The target was an antibiotic biosynthesis monooxygenase from Bacillaceae, or possibly one domain of it: MQLQLRLLQANEEKGGELFRSLSKVAKSSREENGCIQYVLHRSLEDEDVYVLYETWTDEEALHNHIQSAHYQTYRSEIEPIVKDRSVYKLEKLGS

The starting binder was a nanobody (VHH): QVQLQESGGGLVQAGGSLRLSCAASEHTDSLKIAGWFRQAPGKEREFVAAIWLSLGSTYYADSVKGRFTISRDNAKRTQYLQMSSLKPEDTAVYYCAANDNYDGIARESDYKYWGQGTQVTVSS

Modelled complex:
């Protein structure tokens, strides 16, 4: 199982455009066979900041996601409007 | 930090072959993707090839497909670009690149770590 967070910060006043692109890719991504979760969040402290929480069955599922047309379209749409983008691969800790 | 160092650049005649190497530091266990980009004089840096390290899947720009081959030797922490049937338009500074996440393949923004570049010159 592959868990990751993607943090995205839009350029000033581009948060609405970023949200629309993220909403579109999230809808398509949830339909992929290997997608367990794909949840979009917006920061309560900065309206230009969004977070995706993603869970994939395995690395091949994540690879297929990145290769998909909807992922490539999303990446092209956000490239000019995103100021900062980070990805954190996660391990679930016990307890 | 991952540090990348290219080698193997030089002067070659059109139709010839050249192999570029890119050595990585001992901190490569986290790497997920390795790639090559190039920048010709007066042009923007462009994608050449990439390899998804765990799966071994390879990707090529249309302009080099069938002529270039990317490979990786994990034990040596080295990625290679075998270039064949070289053309004058392949003349550029070649950069190796890598990243430790699953973000994409062909964009500069998909790569966190970069080498210094090695010059390849193809004479007609």
């Amino acid at each position: 199982m592959q868990l990751q967070l993607r943090l995205l910060q839009a350029n000033e006043e581009k948060g609405g455009e970023l949200f629309r692109s993220l909403s579109k890719v999230a809808k398509s991504s949830r339909e992929e066979n290997g997608c367990i979760q794909y949840v979009l969040h917006r920061s309560l402290e900065d309206e230009d900041v969004y977070v995706l929480y993603e869970t994939w069955t395995d690395e091949e599922a994540l690879h297929n996601h990145i290769q998909s047309a909807h992922y490539q379209t999303y990446r092209s749409e956000i490239e000019p409007i995103v100021k900062d983008r980070s990805v954190y691969k996660l391990e679930k800790l016990g307890s | 930090q991952v540090q990348l160092q290219e080698s193997g650049g030089g002067l070659v005649q059109a139709g010839g072959s050249l192999r570029l190497s890119c050595a990585a530091s001992e901190h490569t266990d986290s790497l997920k993707i390795a790639g090559w980009f190039r920048q010709a004089p007066g042009k923007e840096r462009e994608f050449v090839a990439a390899i998804w390290l765990s799966l071994g899947s390879t990707y090529y720009a249309d302009s080099v497909k069938g002529r270039f081959t990317i490979s990786r030797d994990n034990a040596k922490r080295t990625q290679y670009l075998q270039m064949s049937s070289l053309k004058p338009e392949d003349t550029a500074v070649y950069y190796c690149a890598a990243n430790d996440n699953y973000d994409g393949i062909a964009r500069e923004s998909d790569y966190k770590y970069w080498g210094q570049g090695t010059q390849v010159t193809v004479s007609s």

The site spanned helices and strands of the target. The binder's CDR2 lay against helix residues from Glu59 to Gln67, while CDR3 reached Arg75 and its helical neighbors as well as the strand residues Arg6, Arg85, Val87 and Lys89. Nanobody residues are numbered sequentially along the chain. All structures were computer models, and all binding outcomes were predicted from them rather than measured. Each step altered the best design so far, called the parent.

Upon the substitution D110E in CDR3, the complex was predicted to form less readily. The binder's Asp110 had made a salt bridge with target Arg75. Glu110, longer by one methylene, kept it, packed against Arg75 and also reached target Arg85, while binder Arg107 paired with target Glu79. However, binder Asp103 lost its backbone hydrogen bonds with target Tyr71 and Arg75, and binder Asn101 left target Val87. The longer acid may have suited the loop less well despite the added charge pairing. The parent was kept.

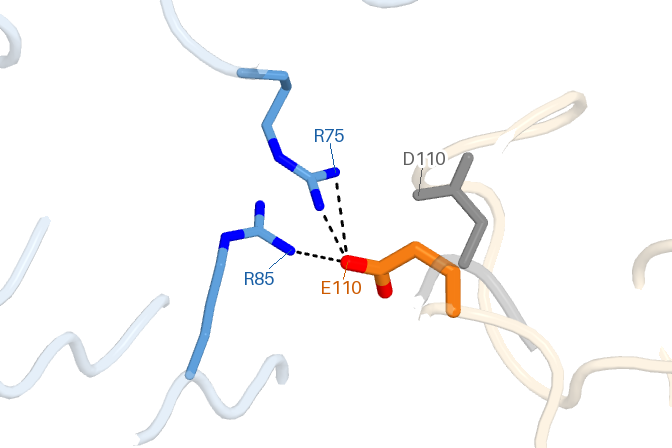
D110E near target Arg75 and Arg85, with the old side chain in gray, the new one in orange and target residues in blue. These views use one predicted model apiece and draw its polar contacts as dashes; the text goes by what most predictions agree on, which may be fewer bonds.

The next step compared A106G, also in CDR3, with the parent, and predicted binding was about equivalent. Neither alanine nor glycine made steady contact with the target, and the only loss was the packing of binder Asp103 against target Arg85. The methyl group apparently contributed little, and the substitution was not carried forward.

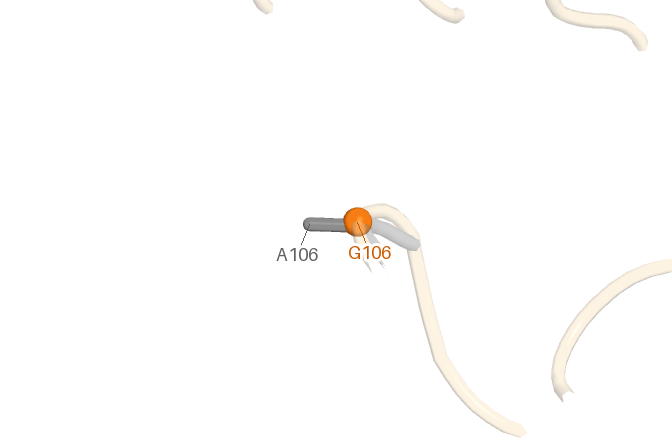
A106G, with no target residue close enough to be drawn.

In terms of predicted binding, S57Y in CDR2 together with Y102A in CDR3 made the binder superior to the parent. Ser57 had only grazed target His63, whereas Tyr57 packed against His63 and Glu60 and hydrogen-bonded to Glu60. Ala102 gave up the tyrosine's hydrogen bond to target Glu59 and its packing against Glu59, Leu62 and Lys89, leaving a marginal contact with Ile66. Binder Trp52 and Leu55 now packed against target Glu59. Closer seating of CDR2 on the helix may have outweighed the losses, although neither substitution was tested alone. Both entered the new parent.

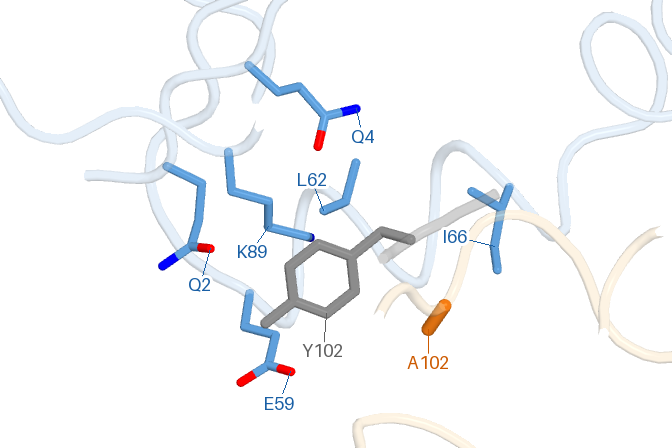
Y102A, with nearby target residues including Glu59, Leu62, Ile66 and Lys89.

When Y59T was introduced in CDR2, the complex was predicted to be much weaker. The binder's Tyr59 had hydrogen-bonded to target His63 and packed against Gln67. Thr59 hydrogen-bonded to Gln67 instead, and binder Ile105 packed against that residue, but binder Leu55 lost its contact with His63. Threonine offers a hydroxyl but probably lacked the reach to present it to the histidine. Tyr59 was retained.

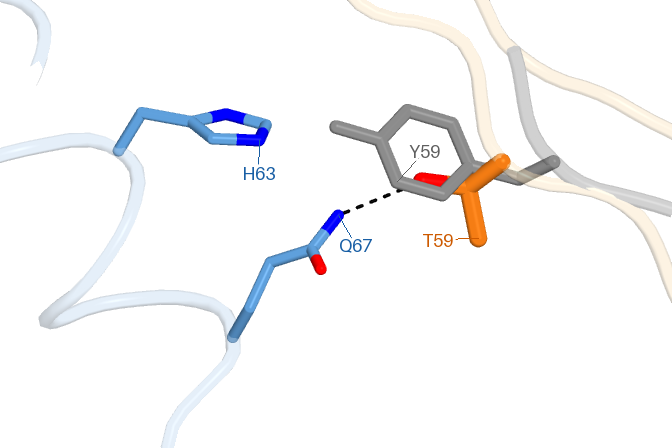
Y59T beside target His63 and Gln67.

Carrying I105P in CDR3, the binder formed an interaction predicted to be stronger than the parent's. The position itself stayed peripheral: isoleucine had brushed target Gln67, and proline brushed Ile66 and Gln67. Elsewhere, binder Lys32 in CDR1 gained packing against target Lys89 and binder Trp52 against target Leu62, while binder Arg107 lost a hydrogen bond to target Ser76. Because proline restricts the backbone, it may have favored a loop shape that fitted the site. This design became the parent.

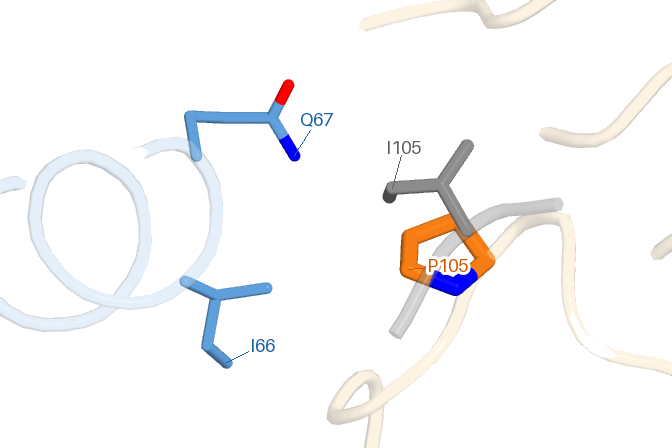
I105P beside target Ile66 and Gln67.

Upon D103W in CDR3, the modeled complex formed far less readily, and the binder could not be placed with confidence. Its Asp103 had formed salt bridges with target Arg6 and Arg85, packed against Arg85 and made backbone hydrogen bonds with Tyr71 and Arg75. A small carboxylate suits such an arginine-rich patch. Tryptophan removed the charge and added considerable bulk, either of which could explain the result. The parent was unchanged.

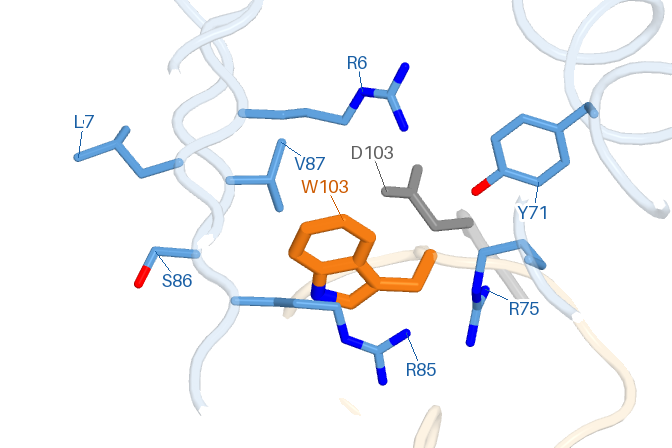
D103W among target residues including Arg6, Tyr71, Arg75 and Arg85.

Set against the parent, R107Y in CDR3 gave weaker predicted binding. The binder's Arg107 had hydrogen-bonded to both the backbone and side chain of target Gln72 and packed against Arg75, despite their like charges. Tyr107 packed against Arg75 and Glu79 but made no hydrogen bond to Gln72, and binder Lys32 lost contact with target Lys89. The arginine's hydrogen bonds were apparently worth more than relief from the charge repulsion, and it was kept.

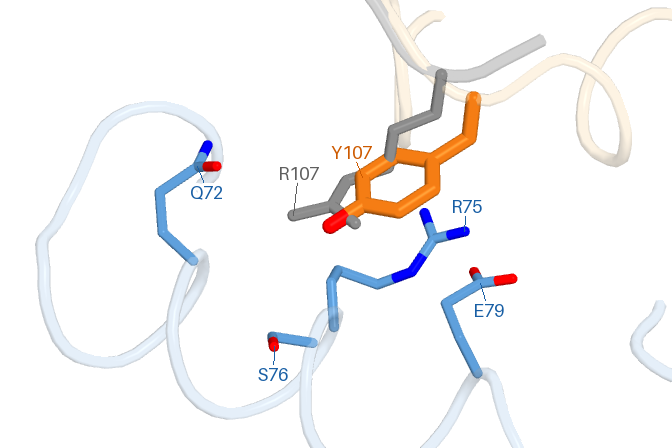
R107Y with target Gln72, Arg75, Ser76 and Glu79.

Combining Y59F in CDR2 with D100G in CDR3 presumably made the binder far inferior to the parent at binding the target. Phe59 packed against target Gln67 but, lacking a hydroxyl, could not hydrogen-bond to His63. Binder position 100 made only marginal contact with target Lys89 as either aspartate or glycine. The lost hydrogen bond was consistent with the Y59T result, but glycine may also have loosened CDR3, so the cost could not be apportioned. Neither substitution was adopted.

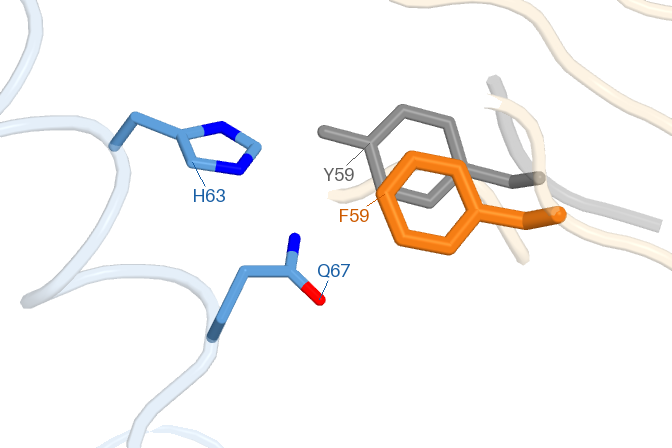
Y59F beside target His63 and Gln67.

With W52I introduced in CDR2, the predicted complex was much weaker. The binder's Trp52 had hydrogen-bonded to target Glu59 and packed across Glu59, Leu62, His63 and Ile66. Ile52 made only slight contact with His63, and a new hydrogen bond from binder Tyr59 to target Gln67 did not compensate. Hydrophobicity alone seemed insufficient, since isoleucine has neither the broad face of the indole nor its NH donor. Trp52 stayed.

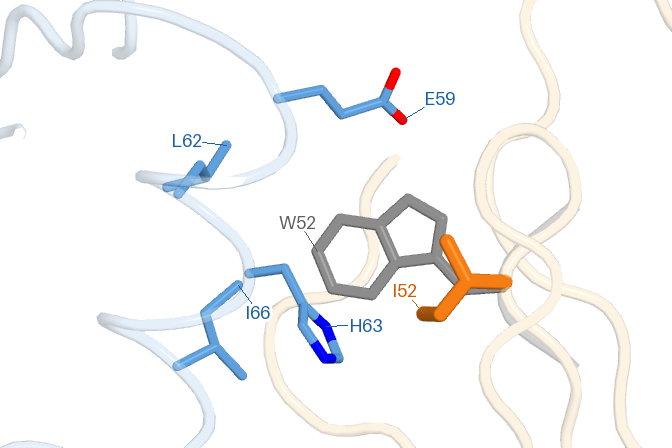
W52I against target Glu59, Leu62, His63 and Ile66.

Carrying D110E, now on the parent containing Tyr57, Ala102 and Pro105, the binder had a weaker predicted interaction than that parent. Glu110 again added a salt bridge with target Arg85 to the one with Arg75, this time with no losses elsewhere. The contacts therefore did not explain the decline, and the losses seen earlier were probably not its only cause. Asp110 was retained.

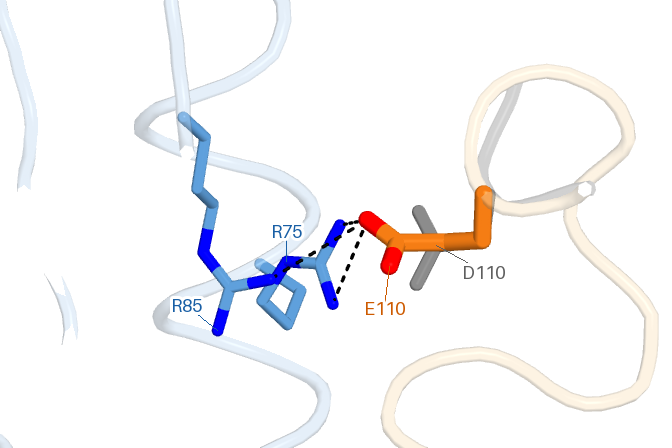
D110E in the later parent, near target Arg75 and Arg85.

Upon D110Y, the complex was expected to form far less readily, and modeling gave no reliable binding arrangement. The binder's Asp110 had paired with target Arg75, which a neutral, bulky tyrosine cannot do through a salt bridge. Together with the glutamate results, this suggested that both negative charge and short length mattered here. The substitution was discarded.

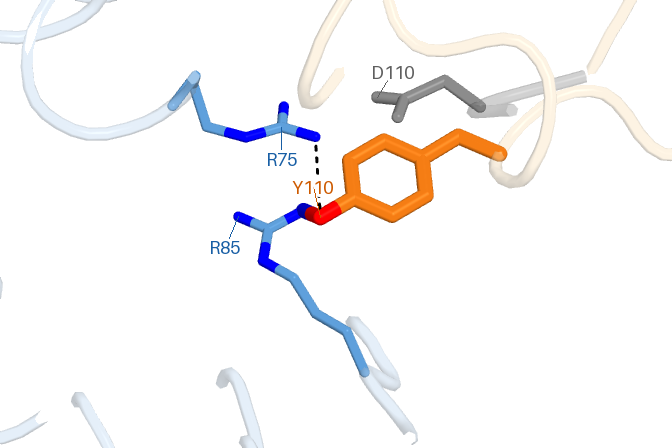
D110Y near target Arg75 and Arg85.

Relative to the parent, W52K gave much weaker predicted binding, and the binder's position on the target became uncertain. Lysine could in principle pair with target Glu59, to which Trp52 had donated a hydrogen bond. Its narrow, charged side chain, however, was probably a poor replacement for the ring that covered target Leu62, His63 and Ile66. The parent was kept.

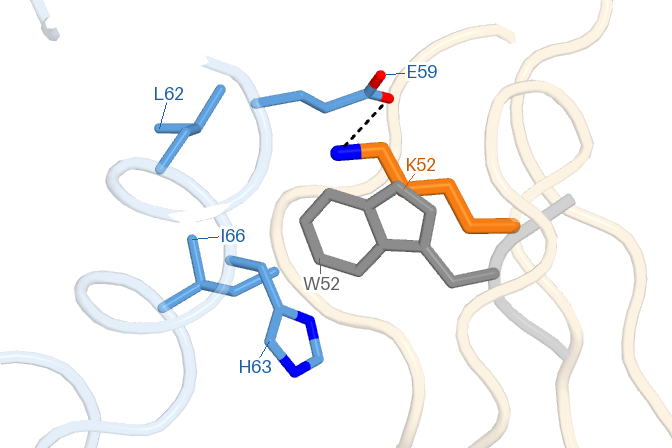
W52K against target Glu59, Leu62, His63 and Ile66.

In predicted binding, Y59Q with D100G left the binder far inferior to the parent. Gln59 lost the hydrogen bond to target His63 and only skimmed Gln67, while Gly100, like the aspartate, stayed at the fringe of target Lys89. Binder Trp52 also lost its hydrogen bond to target Glu59 and its packing against Glu59 and Leu62. A flexible amide may have been unable to hold CDR2 as tyrosine did, though D100G again confounded the comparison. Neither was carried forward.

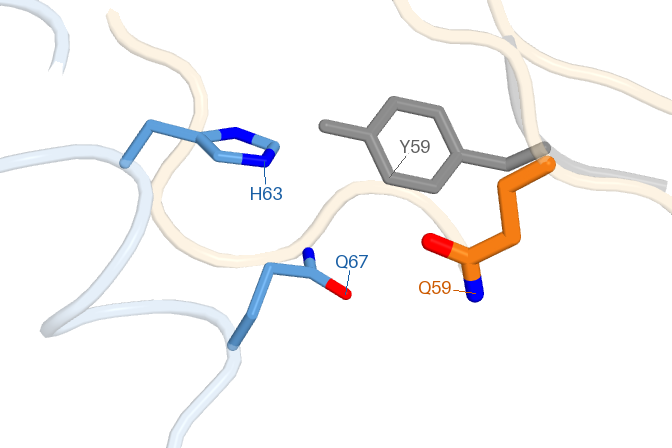
Y59Q beside target His63 and Gln67.

When S54T and Y59S were introduced together in CDR2, the modeled complex was much weaker. Thr54 packed against target Glu59 without the hydrogen bond that Ser54 had made, and Ser59 had no persistent target contact. Binder Trp52 traded its contacts with target Glu59 and Leu62 for a hydrogen bond to His63 and packing against Gln67. This suggested a shift along the helix, which could not be assigned to either substitution alone. Both were dropped.

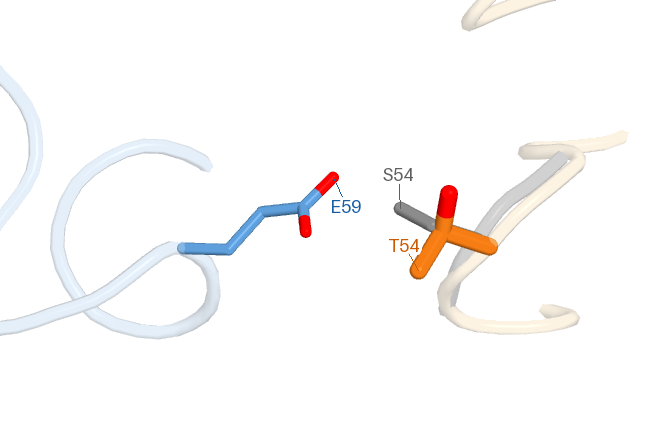
S54T beside target Glu59.

Carrying Y57R in CDR2 and N101Q in CDR3, the binder was predicted to interact far more weakly than the parent. Arg57 formed a salt bridge with target Glu60 and still packed against His63, but no longer against Glu60. Gln101 kept the packing against target Val87 and added a hydrogen bond to its backbone. Binder Asp103 gained a hydrogen bond to target Tyr71 and a salt bridge with Arg75, but lost its backbone hydrogen bond with Arg75 and its packing against Arg85. Binder Arg107 regained target Ser76, while binder Lys32 left target Lys89. These mixed changes did not clearly account for so large a decline. The parent stood.

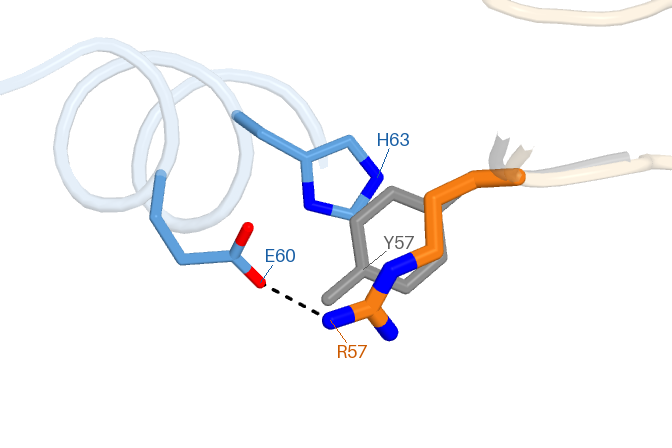
Y57R beside target Glu60 and His63.

Upon D103N and R107G together in CDR3, the complex was predicted to form far less readily, with no dependable placement of the binder. Asparagine resembles aspartate in size but lacks the charge that had paired with target Arg6 and Arg85. Glycine removed the side chain that had engaged target Gln72 and Arg75. Both positions had been sensitive to single substitutions, so either or both could have been responsible. Neither change was kept.

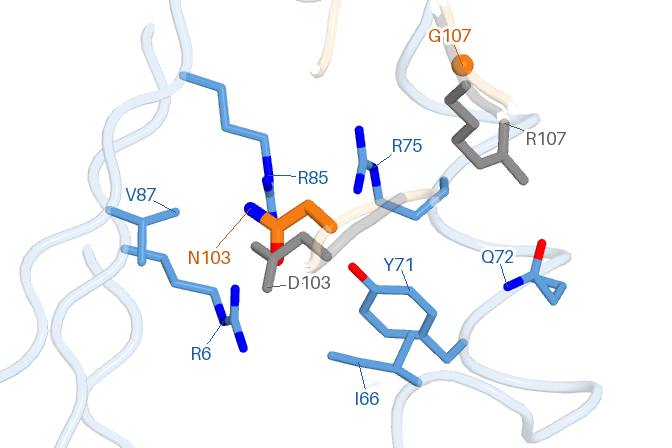
D103N and R107G laid onto the parent's pose, with target residues including Arg6, Gln72, Arg75 and Arg85.

The best design overall carried S57Y, Y102A and I105P. It was predicted to bind far better than the starting nanobody, with moderate confidence in the modeled interface.

Its sequence was: QVQLQESGGGLVQAGGSLRLSCAASEHTDSLKIAGWFRQAPGKEREFVAAIWLSLGYTYYADSVKGRFTISRDNAKRTQYLQMSSLKPEDTAVYYCAANDNADGPARESDYKYWGQGTQVTVSS

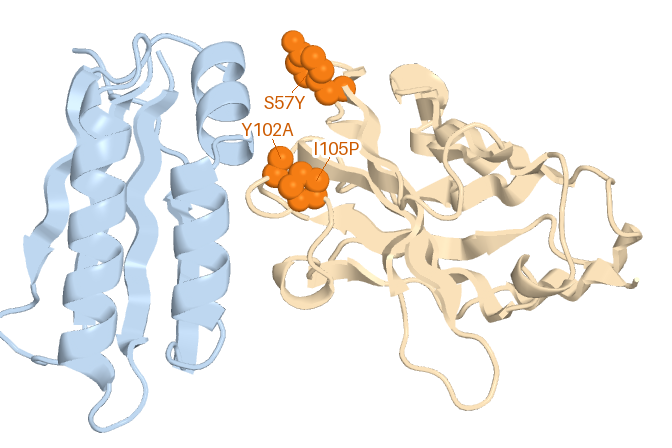
The whole final complex, with the target in pale blue, the binder in pale orange and side chains that differ from the start as orange spheres.

On the target helix from Glu59 to Gln67, the predictions favored aromatic binder residues that can also hydrogen-bond: Trp52 across Glu59, Leu62, His63 and Ile66, and Tyr59 reaching His63. Binder Tyr57 against target Glu60 and His63 was favored in combination with a small Ala102. Binder Ser54 and Leu55 completed this patch, though neither was tested alone.

At the target's arginines, the predictions favored short acidic side chains, with binder Asp103 facing Arg6 and Arg85 and binder Asp110 facing Arg75. They also favored binder Arg107 for hydrogen bonding to target Gln72, and Pro105, probably for loop shape. Changes to avoid were replacing the binder's Trp52 or Tyr59 with smaller side chains, putting bulky aromatics at 103 or 110, and lengthening Asp110. Additional salt bridges did not by themselves signal better predicted binding.